Interviewer: What is the target, and where is its site?

Designer: It is a bacterial RelE/ParE family toxin from a type II toxin-antitoxin system. The site is mostly helical, with a hydrophobic patch bordered by charges.

Interviewer: The target sequence is MNLKYKVTFSSEAEKNLRKIDRVTARRIFISLEELSNDPFNNPNTKKMKGKEGMIFRLRVGAYRIIYEVLNNELIIFVVRIGPRGDIYK

The starting binder, a nanobody numbered sequentially, is QVQLQESGGGLVQAGGSLRLSCAASGSTSIFYLAGWYRQAPGKEREFVAAIWLFGVTTYADSVKGRFTISRDNAKNTVYLQMNSLKPEDTAVYYCAVNLLRDSSGEYWGQGTQVTVSS

The two are predicted to dock like this:
């Protein structure tokens, strides 16, 4: 049985989210809700190379969501949300 | 078939508090975005506060520090706690919601009157 994770957002991710159109935002939230129920078996995720800890990206259309899994706390910490070309800064 | 029921408005003296509620019925979907807007006589409707799924909030500058938006997903309800009320907060307050699993767009309540006397 998969544990439910709490989703939280960095200040930057909150700013990113407020700039995104509502159709895209809805798709992102559907994907984050699915991720919160099963963060390790999602085909749209990829662990980020060269990063310490459990840092991943989630693909939602042309957008990428960078997040960290704080597994002991059952937290998904969203670091950034943005278009594919800008997300790795 | 989605219906929003707003409650909690009324008459209050300046410095007082009110708590608005907005409950959705006719759908099992939770809100990915819910908010409050207000319209005073002769003015355009203005944004007050919003809350996204997972608790991200935004407030108009005029209400920061006085108003708090919150949500209860189990009840499909969004709340607006209004403290330190001022006469310029007098308006009809409208709830607006966007449902996670419903692509029909934004639903609006009928509005509830808030009147702050000096």
């Amino acid at each position: 049985m998969n544990l439910k994770y709490k989703v939280t957002f960095s200040s930057e991710a909150e700013k990113n989210l407020r700039k995104i159109d509502r159709v895209t935002a809805r798709r992102i939230f559907i994907s984050l809700e699915e991720l919160s129920n099963d963060p390790f078996n999602n085909p749209n995720t990829k662990k980020m190379k060269g990063k310490e800890g459990m840092i991943f990206r989630l693909r939602v259309g042309a957008y990428r969501i960078i997040y960290e899994v704080l597994n002991n706390e059952l937290i998904i910490f969203v670091v950034r949300i943005g278009p594919r070309g800008d997300i790795y800064k | 078939q989605v219906q929003l029921q707003e409650s909690g408005g009324g008459l209050v003296q300046a410095g007082g508090s009110l708590r608005l509620s907005c409950a959705a019925s006719g759908s099992t979907s939770i809100f990915y975005l819910a908010g409050w807007y207000r319209q005073a006589p002769g003015k355009e409707r203005e944004f007050v506060a919003a809350i996204w799924l997972f608790g991200v909030t935004t407030y108009a500058d005029s209400v920061k520090g006085r108003f708090t938006i919150s949500r209860d997903n189990a009840k499909n309800t969004v709340y607006l706690q209004m403290n330190s009320l001022k006469p310029e907060d007098t308006a009809v307050y409208y709830c607006a919601v966007n449902l996670l699993r419903d692509s029909s767009g934004e639903y609006w309540g009928q509005g509830t009157q808030v009147t702050v006397s000096s």

How do they meet?

Designer: The binder's CDR2 loop covers target Val7, Phe9, Leu17, Phe29 and Leu32, while CDR1 and CDR3 reach target Arg22, Arg26, Ile30 and Glu33. All structures and outcomes here are model predictions, so experiments could disagree.

Interviewer: What does the binder mutation Ser103→Pro do in CDR3?

Designer: Predicted binding is essentially unchanged. Proline rests against target Arg26, which serine only grazes, and binder Asn98 gains a hydrogen bond to target Arg22, but the start remains the running best.

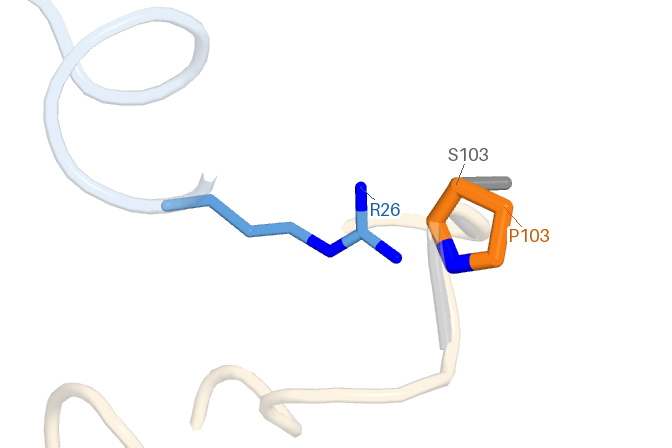
Ser103→Pro beside Arg26, with the old side chain gray, the new one orange and target residues blue. Dashes in these pictures mark polar contacts in a single prediction; the text counts only contacts that most of the models share.

Interviewer: And Phe54→Trp + Ser103→Arg?

Designer: Predicted affinity falls sharply. In CDR2, tryptophan keeps phenylalanine's contacts with target Val7, Phe9, Phe29, Leu32 and Glu33. Arg103 brings positive charge near target Arg26, so repulsion may contribute, though the bulkier ring could too.

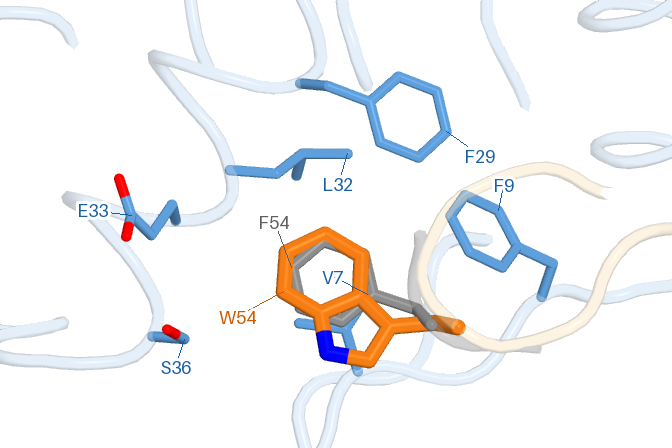
Phe54→Trp among target Val7, Phe9, Phe29, Leu32 and Glu33.

Interviewer: What about Thr57→Ala + Leu99→Tyr?

Designer: Predicted binding is weaker. Alanine preserves the backbone hydrogen bond to target Arg18, and Tyr99, like leucine, hardly reaches target Arg26. The cost may be indirect: binder Thr58 loses its hydrogen bond to Arg18, and binder Arg101 leaves target Ile30.

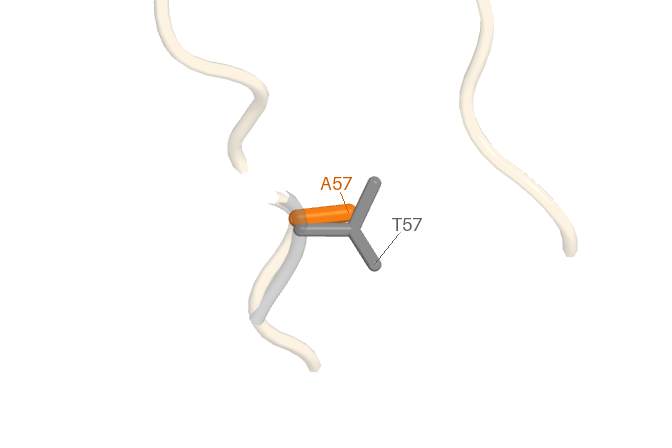
Thr57→Ala, with no target residue near enough to draw.

Interviewer: Phe54→His + Thr58→Gln?

Designer: Predicted binding is reduced. The smaller, more polar histidine loses target Leu32 and Glu33, and glutamine touches target Arg18 without threonine's hydrogen bond. Binder Arg101's salt bridge to Glu33 also disappears.

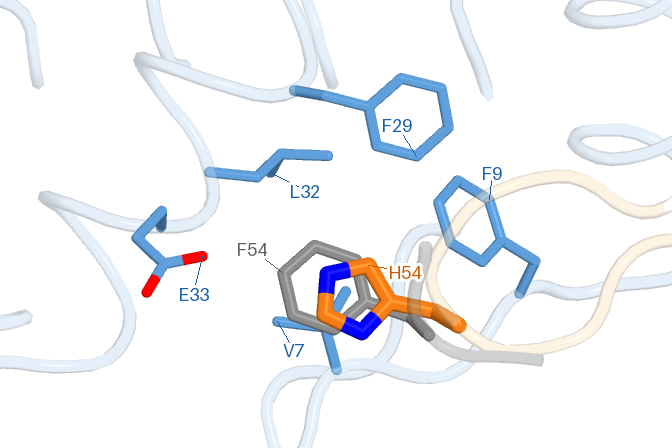
Phe54→His with target Val7, Phe9, Phe29, Leu32 and Glu33.

Interviewer: How does Val56→Asn + Leu100→Ile fare?

Designer: Predicted binding is much weaker, and the binder cannot be placed reliably. Val56 normally meets target Phe9 and Glu14, while Leu100 meets target Phe29, Ile30 and Glu33, so both loops may be disturbed.

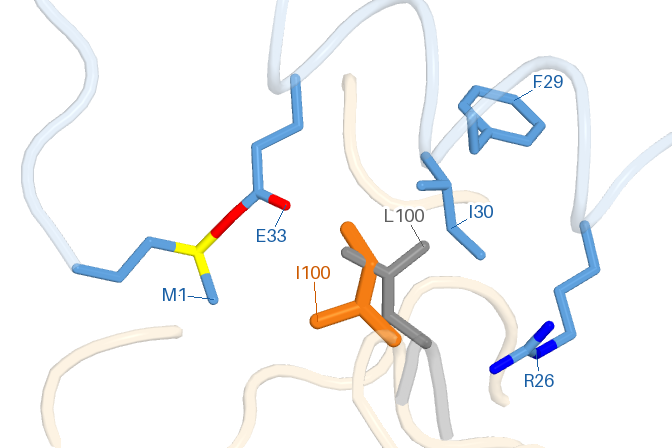
Leu100→Ile near target Arg26, Phe29, Ile30 and Glu33.

Interviewer: And Leu100→Ile alone?

Designer: Predicted affinity falls, though less steeply. Isoleucine keeps the backbone hydrogen bond to target Arg26 but loses target Glu33, perhaps because it branches closer to the backbone. The comparison suggests Val56→Asn adds its own penalty to the pair.

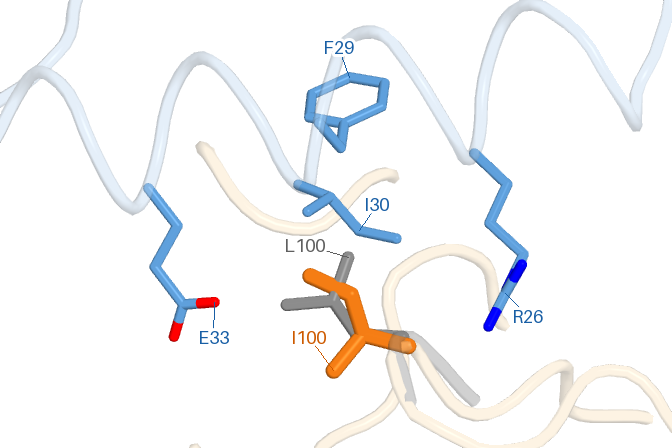
Leu100→Ile with target Arg26, Phe29, Ile30 and Glu33.

Interviewer: What happens with Thr58→Val + Ser103→Gln?

Designer: Predicted binding weakens. Valine has threonine's shape without its hydroxyl, so it touches target Arg18 but loses the hydrogen bond. Glutamine, still only skimming target Arg26, offers no evident compensation.

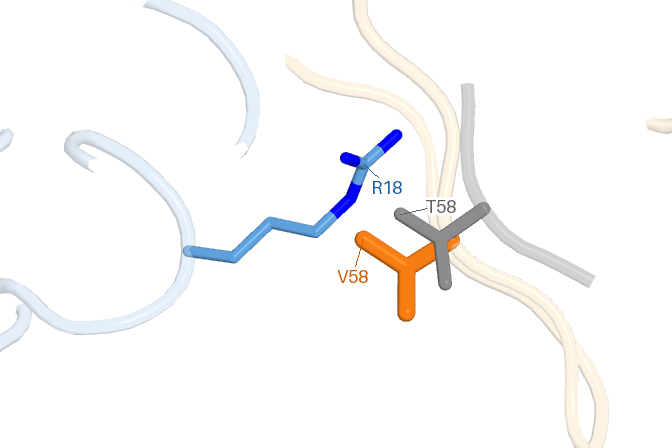
Thr58→Val beside target Arg18.

Interviewer: Phe54→Leu + Thr57→Asp?

Designer: Predicted affinity drops steeply, leaving no trustworthy pose. Leucine may underfill the hydrophobic patch, or aspartate may unsettle the backbone that bonds to target Arg18.

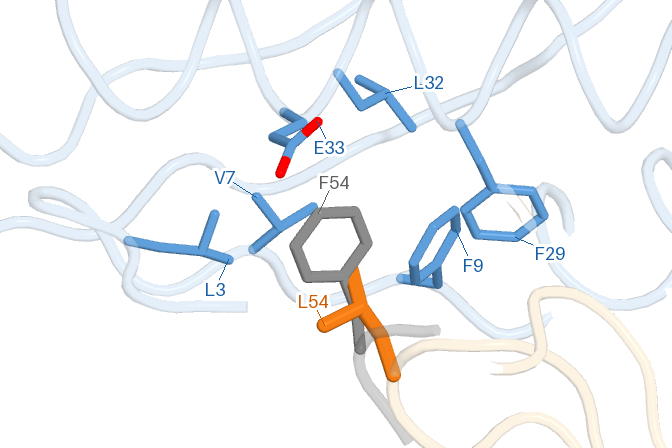
Phe54→Leu near target Val7, Phe9, Phe29 and Leu32.

Interviewer: And Trp52→Tyr + Ser104→Asp?

Designer: Predicted binding is improved, making this the running best. Tyrosine keeps tryptophan's contacts with target Leu17 and Phe29, while binder Leu53 now reaches target Glu33 and binder Thr58 nestles against target Arg18. The smaller ring may let CDR2 settle better. Position 104 has no lasting contact either way, but its new charge could suit the target's arginines, so credit is uncertain.

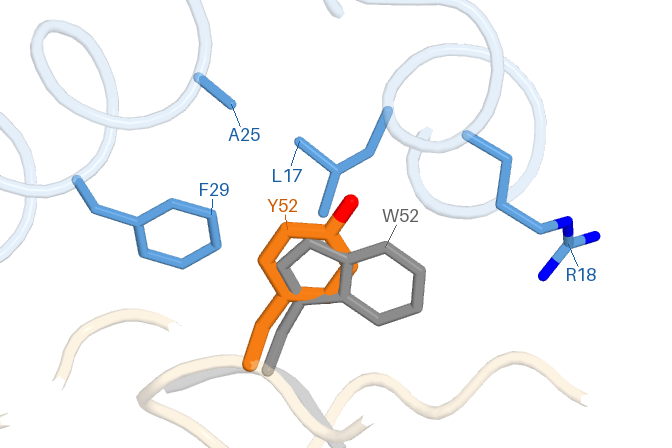
Trp52→Tyr with target Leu17, Arg18, Ala25 and Phe29.

Interviewer: From that design, what about Tyr32→Ser + Phe54→Leu?

Designer: Predicted binding is far weaker, with no dependable pose. Two aromatic rings on target Phe29 go at once, including the CDR1 tyrosine that also covers target Ala25 and Arg26. Too little hydrophobic surface may remain.

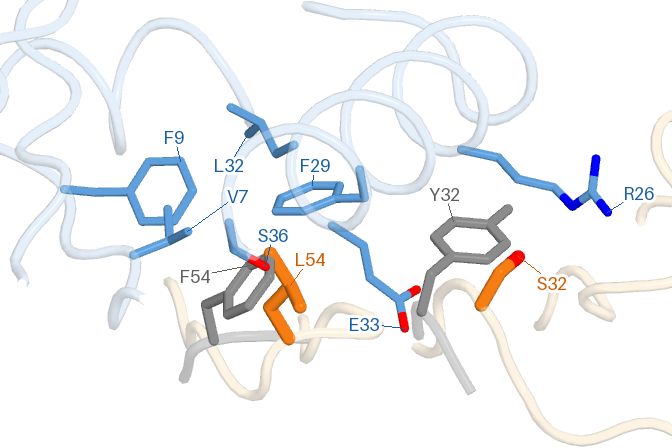
Tyr32→Ser + Phe54→Leu near target Phe9, Arg26, Phe29 and Leu32.

Interviewer: Leu33→Phe + Thr58→Met?

Designer: Predicted affinity holds about level, so the running best stays. Phe33 takes over the contact with target Arg22, and Met58 the one with target Arg18. Small gains nearby may offset binder Leu53 leaving target Glu33.

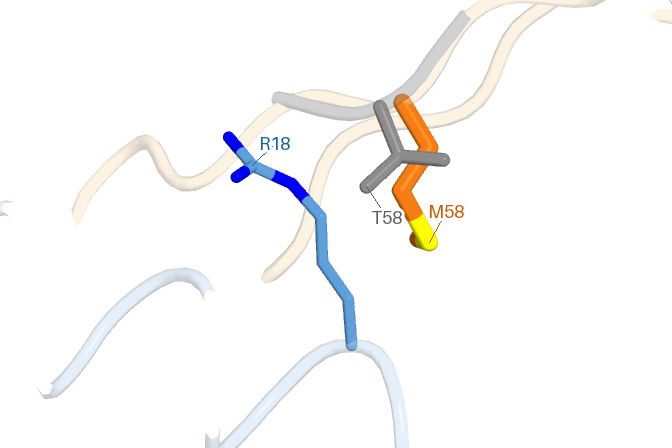
Thr58→Met beside target Arg18.

Interviewer: What comes of Leu99→Pro + Glu106→Arg?

Designer: Predicted binding is reduced. Glu106's salt bridge to target Arg22 becomes a meeting of positive charges, a likely cost. Proline stays marginal to target Arg26, though it could alter the loop.

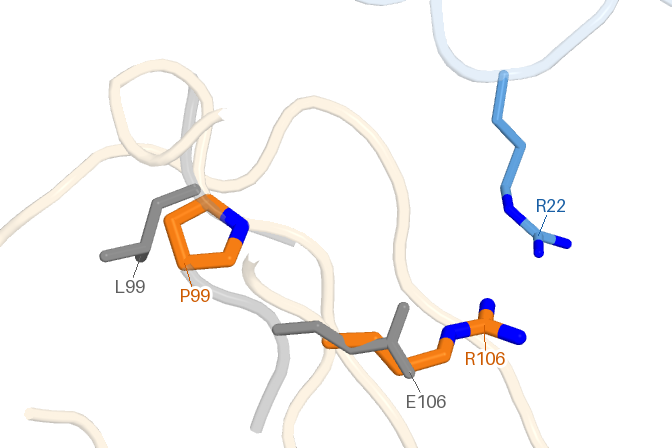
Leu99→Pro + Glu106→Arg with target Arg22.

Interviewer: Tyr52→His + Val56→Gln?

Designer: Predicted affinity falls a long way, and the binder's placement becomes uncertain. Both original residues touch target Leu17, and more polar replacements probably suit that greasy surface poorly.

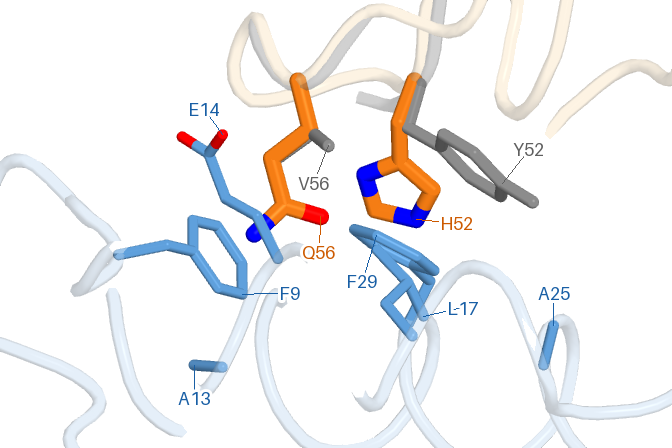
Tyr52→His + Val56→Gln laid onto the earlier design's pose, near target Phe9, Glu14, Leu17 and Phe29.

Interviewer: And Ser103→Pro on the current running best?

Designer: Predicted binding is stronger, and the mutation is carried forward. Proline again turns a glancing touch on target Arg26 into real packing, and may stiffen CDR3. The contacts don't explain why it helps only in this background.

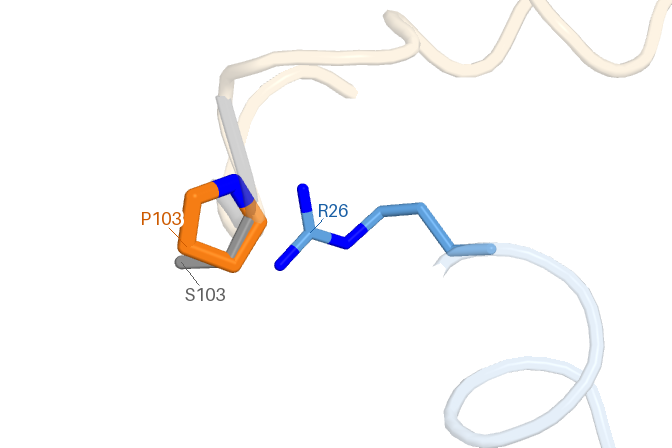
Ser103→Pro beside target Arg26.

Interviewer: How about Tyr32→Gln + Val56→Phe?

Designer: Predicted binding is greatly reduced. Glutamine loses target Ala25 and the hydrogen bond to target Arg22's backbone. Phe56 adds target Arg18 and Phe29 but may crowd its neighbors, since binder Tyr52 leaves target Leu17. Binder Leu33 and Tyr37 also lose Arg22.

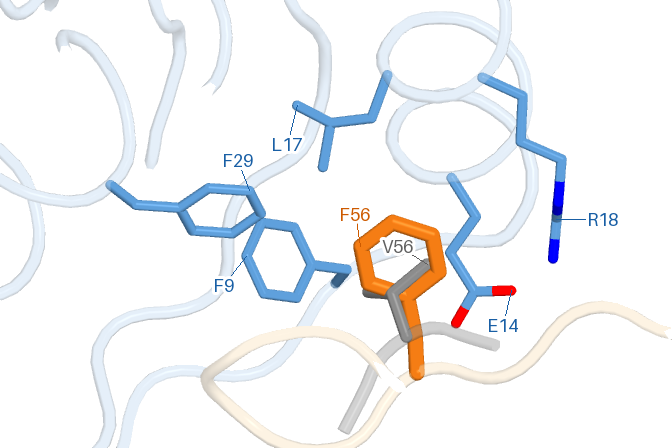
Val56→Phe among target Phe9, Glu14, Leu17, Arg18 and Phe29.

Interviewer: Leu100→Met?

Designer: Predicted affinity falls sharply. The unbranched methionine keeps the backbone hydrogen bond but loses target Phe29, and binder Arg101 loses a salt bridge to target Glu34. Together with the isoleucine result, this suggests leucine's particular shape matters.

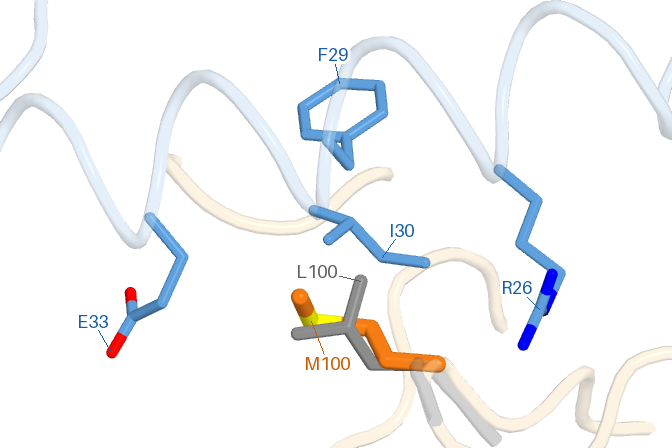
Leu100→Met with target Arg26, Phe29, Ile30 and Glu33.

Interviewer: What does Tyr32→Phe + Asn98→Trp do?

Designer: Predicted affinity rises, giving a new running best. Phe32 still covers target Ala25, Arg26 and Phe29, and Trp98 lies against target Arg22. Binder positions 32, 37 and 98 all lose hydrogen bonds to that arginine, so aromatic packing may more than repay them. Neither mutation is assessed alone.

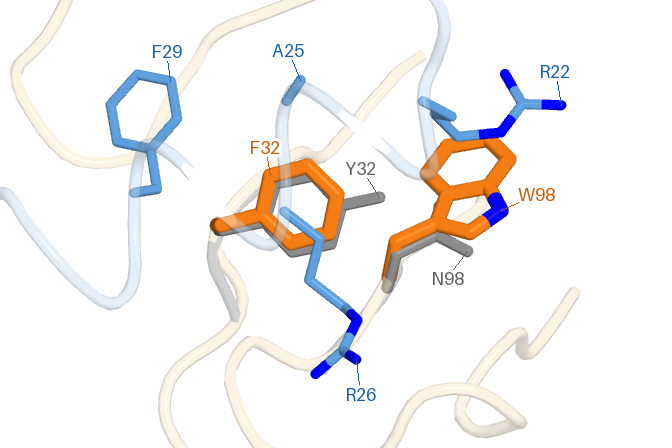
Tyr32→Phe + Asn98→Trp with target Arg22, Ala25, Arg26 and Phe29.

Interviewer: And Leu33→Met + Tyr52→Leu?

Designer: Predicted binding is much weaker. Met33 still touches target Arg22, and Leu52 still touches target Leu17 and Phe29, though binder Thr58 slips off target Arg18. The contacts hardly explain so large a drop; the missing ring at 52 may matter.

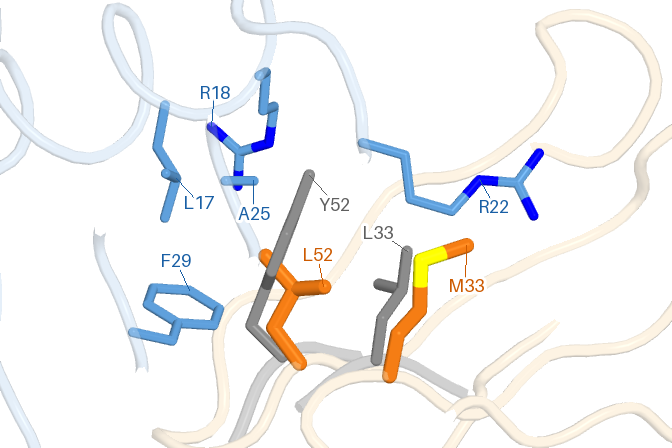
Leu33→Met + Tyr52→Leu with target Leu17, Arg18, Arg22, Ala25 and Phe29.

Interviewer: Which design is best overall?

Designer: The one carrying Tyr32→Phe + Trp52→Tyr + Asn98→Trp + Ser103→Pro + Ser104→Asp. Its predicted binding is far stronger than the start's, with a confidently modelled interface.

Its sequence is QVQLQESGGGLVQAGGSLRLSCAASGSTSIFFLAGWYRQAPGKEREFVAAIYLFGVTTYADSVKGRFTISRDNAKNTVYLQMNSLKPEDTAVYYCAVWLLRDPDGEYWGQGTQVTVSS

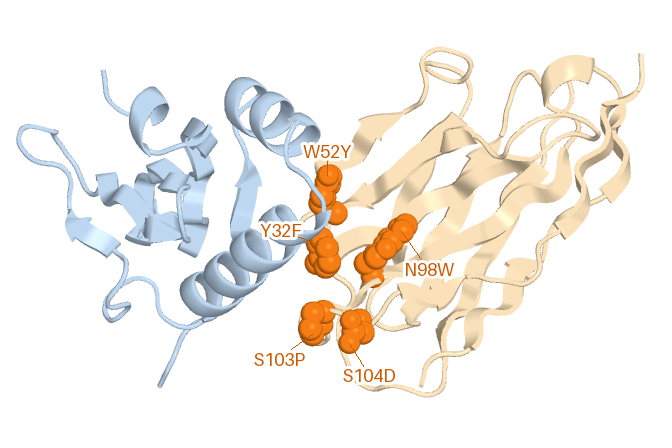
The final complex, with the target pale blue, the binder pale orange and side chains that differ from the start as orange spheres.

Interviewer: So what does this target want from a binder?

Designer: The predictions favor a closely fitted hydrophobic cluster around target Phe29: aromatic rings at binder positions 32, 52 and 54, with leucine at 53 and 100 and a compact valine at 56. At the rim, they favor binder Trp98 against target Arg22, Pro103 against target Arg26, and Arg101 pairing with target Glu33 and Glu34. Binder positions 57 and 100 supply backbone hydrogen bonds.

They disfavor polar or ringless replacements for those aromatics, polar or bulky residues at 56, reshaping Leu100, and positive charges facing the target's arginines. Most of these lessons come from paired mutations, so the evidence for individual positions is firmest at 100 and 103.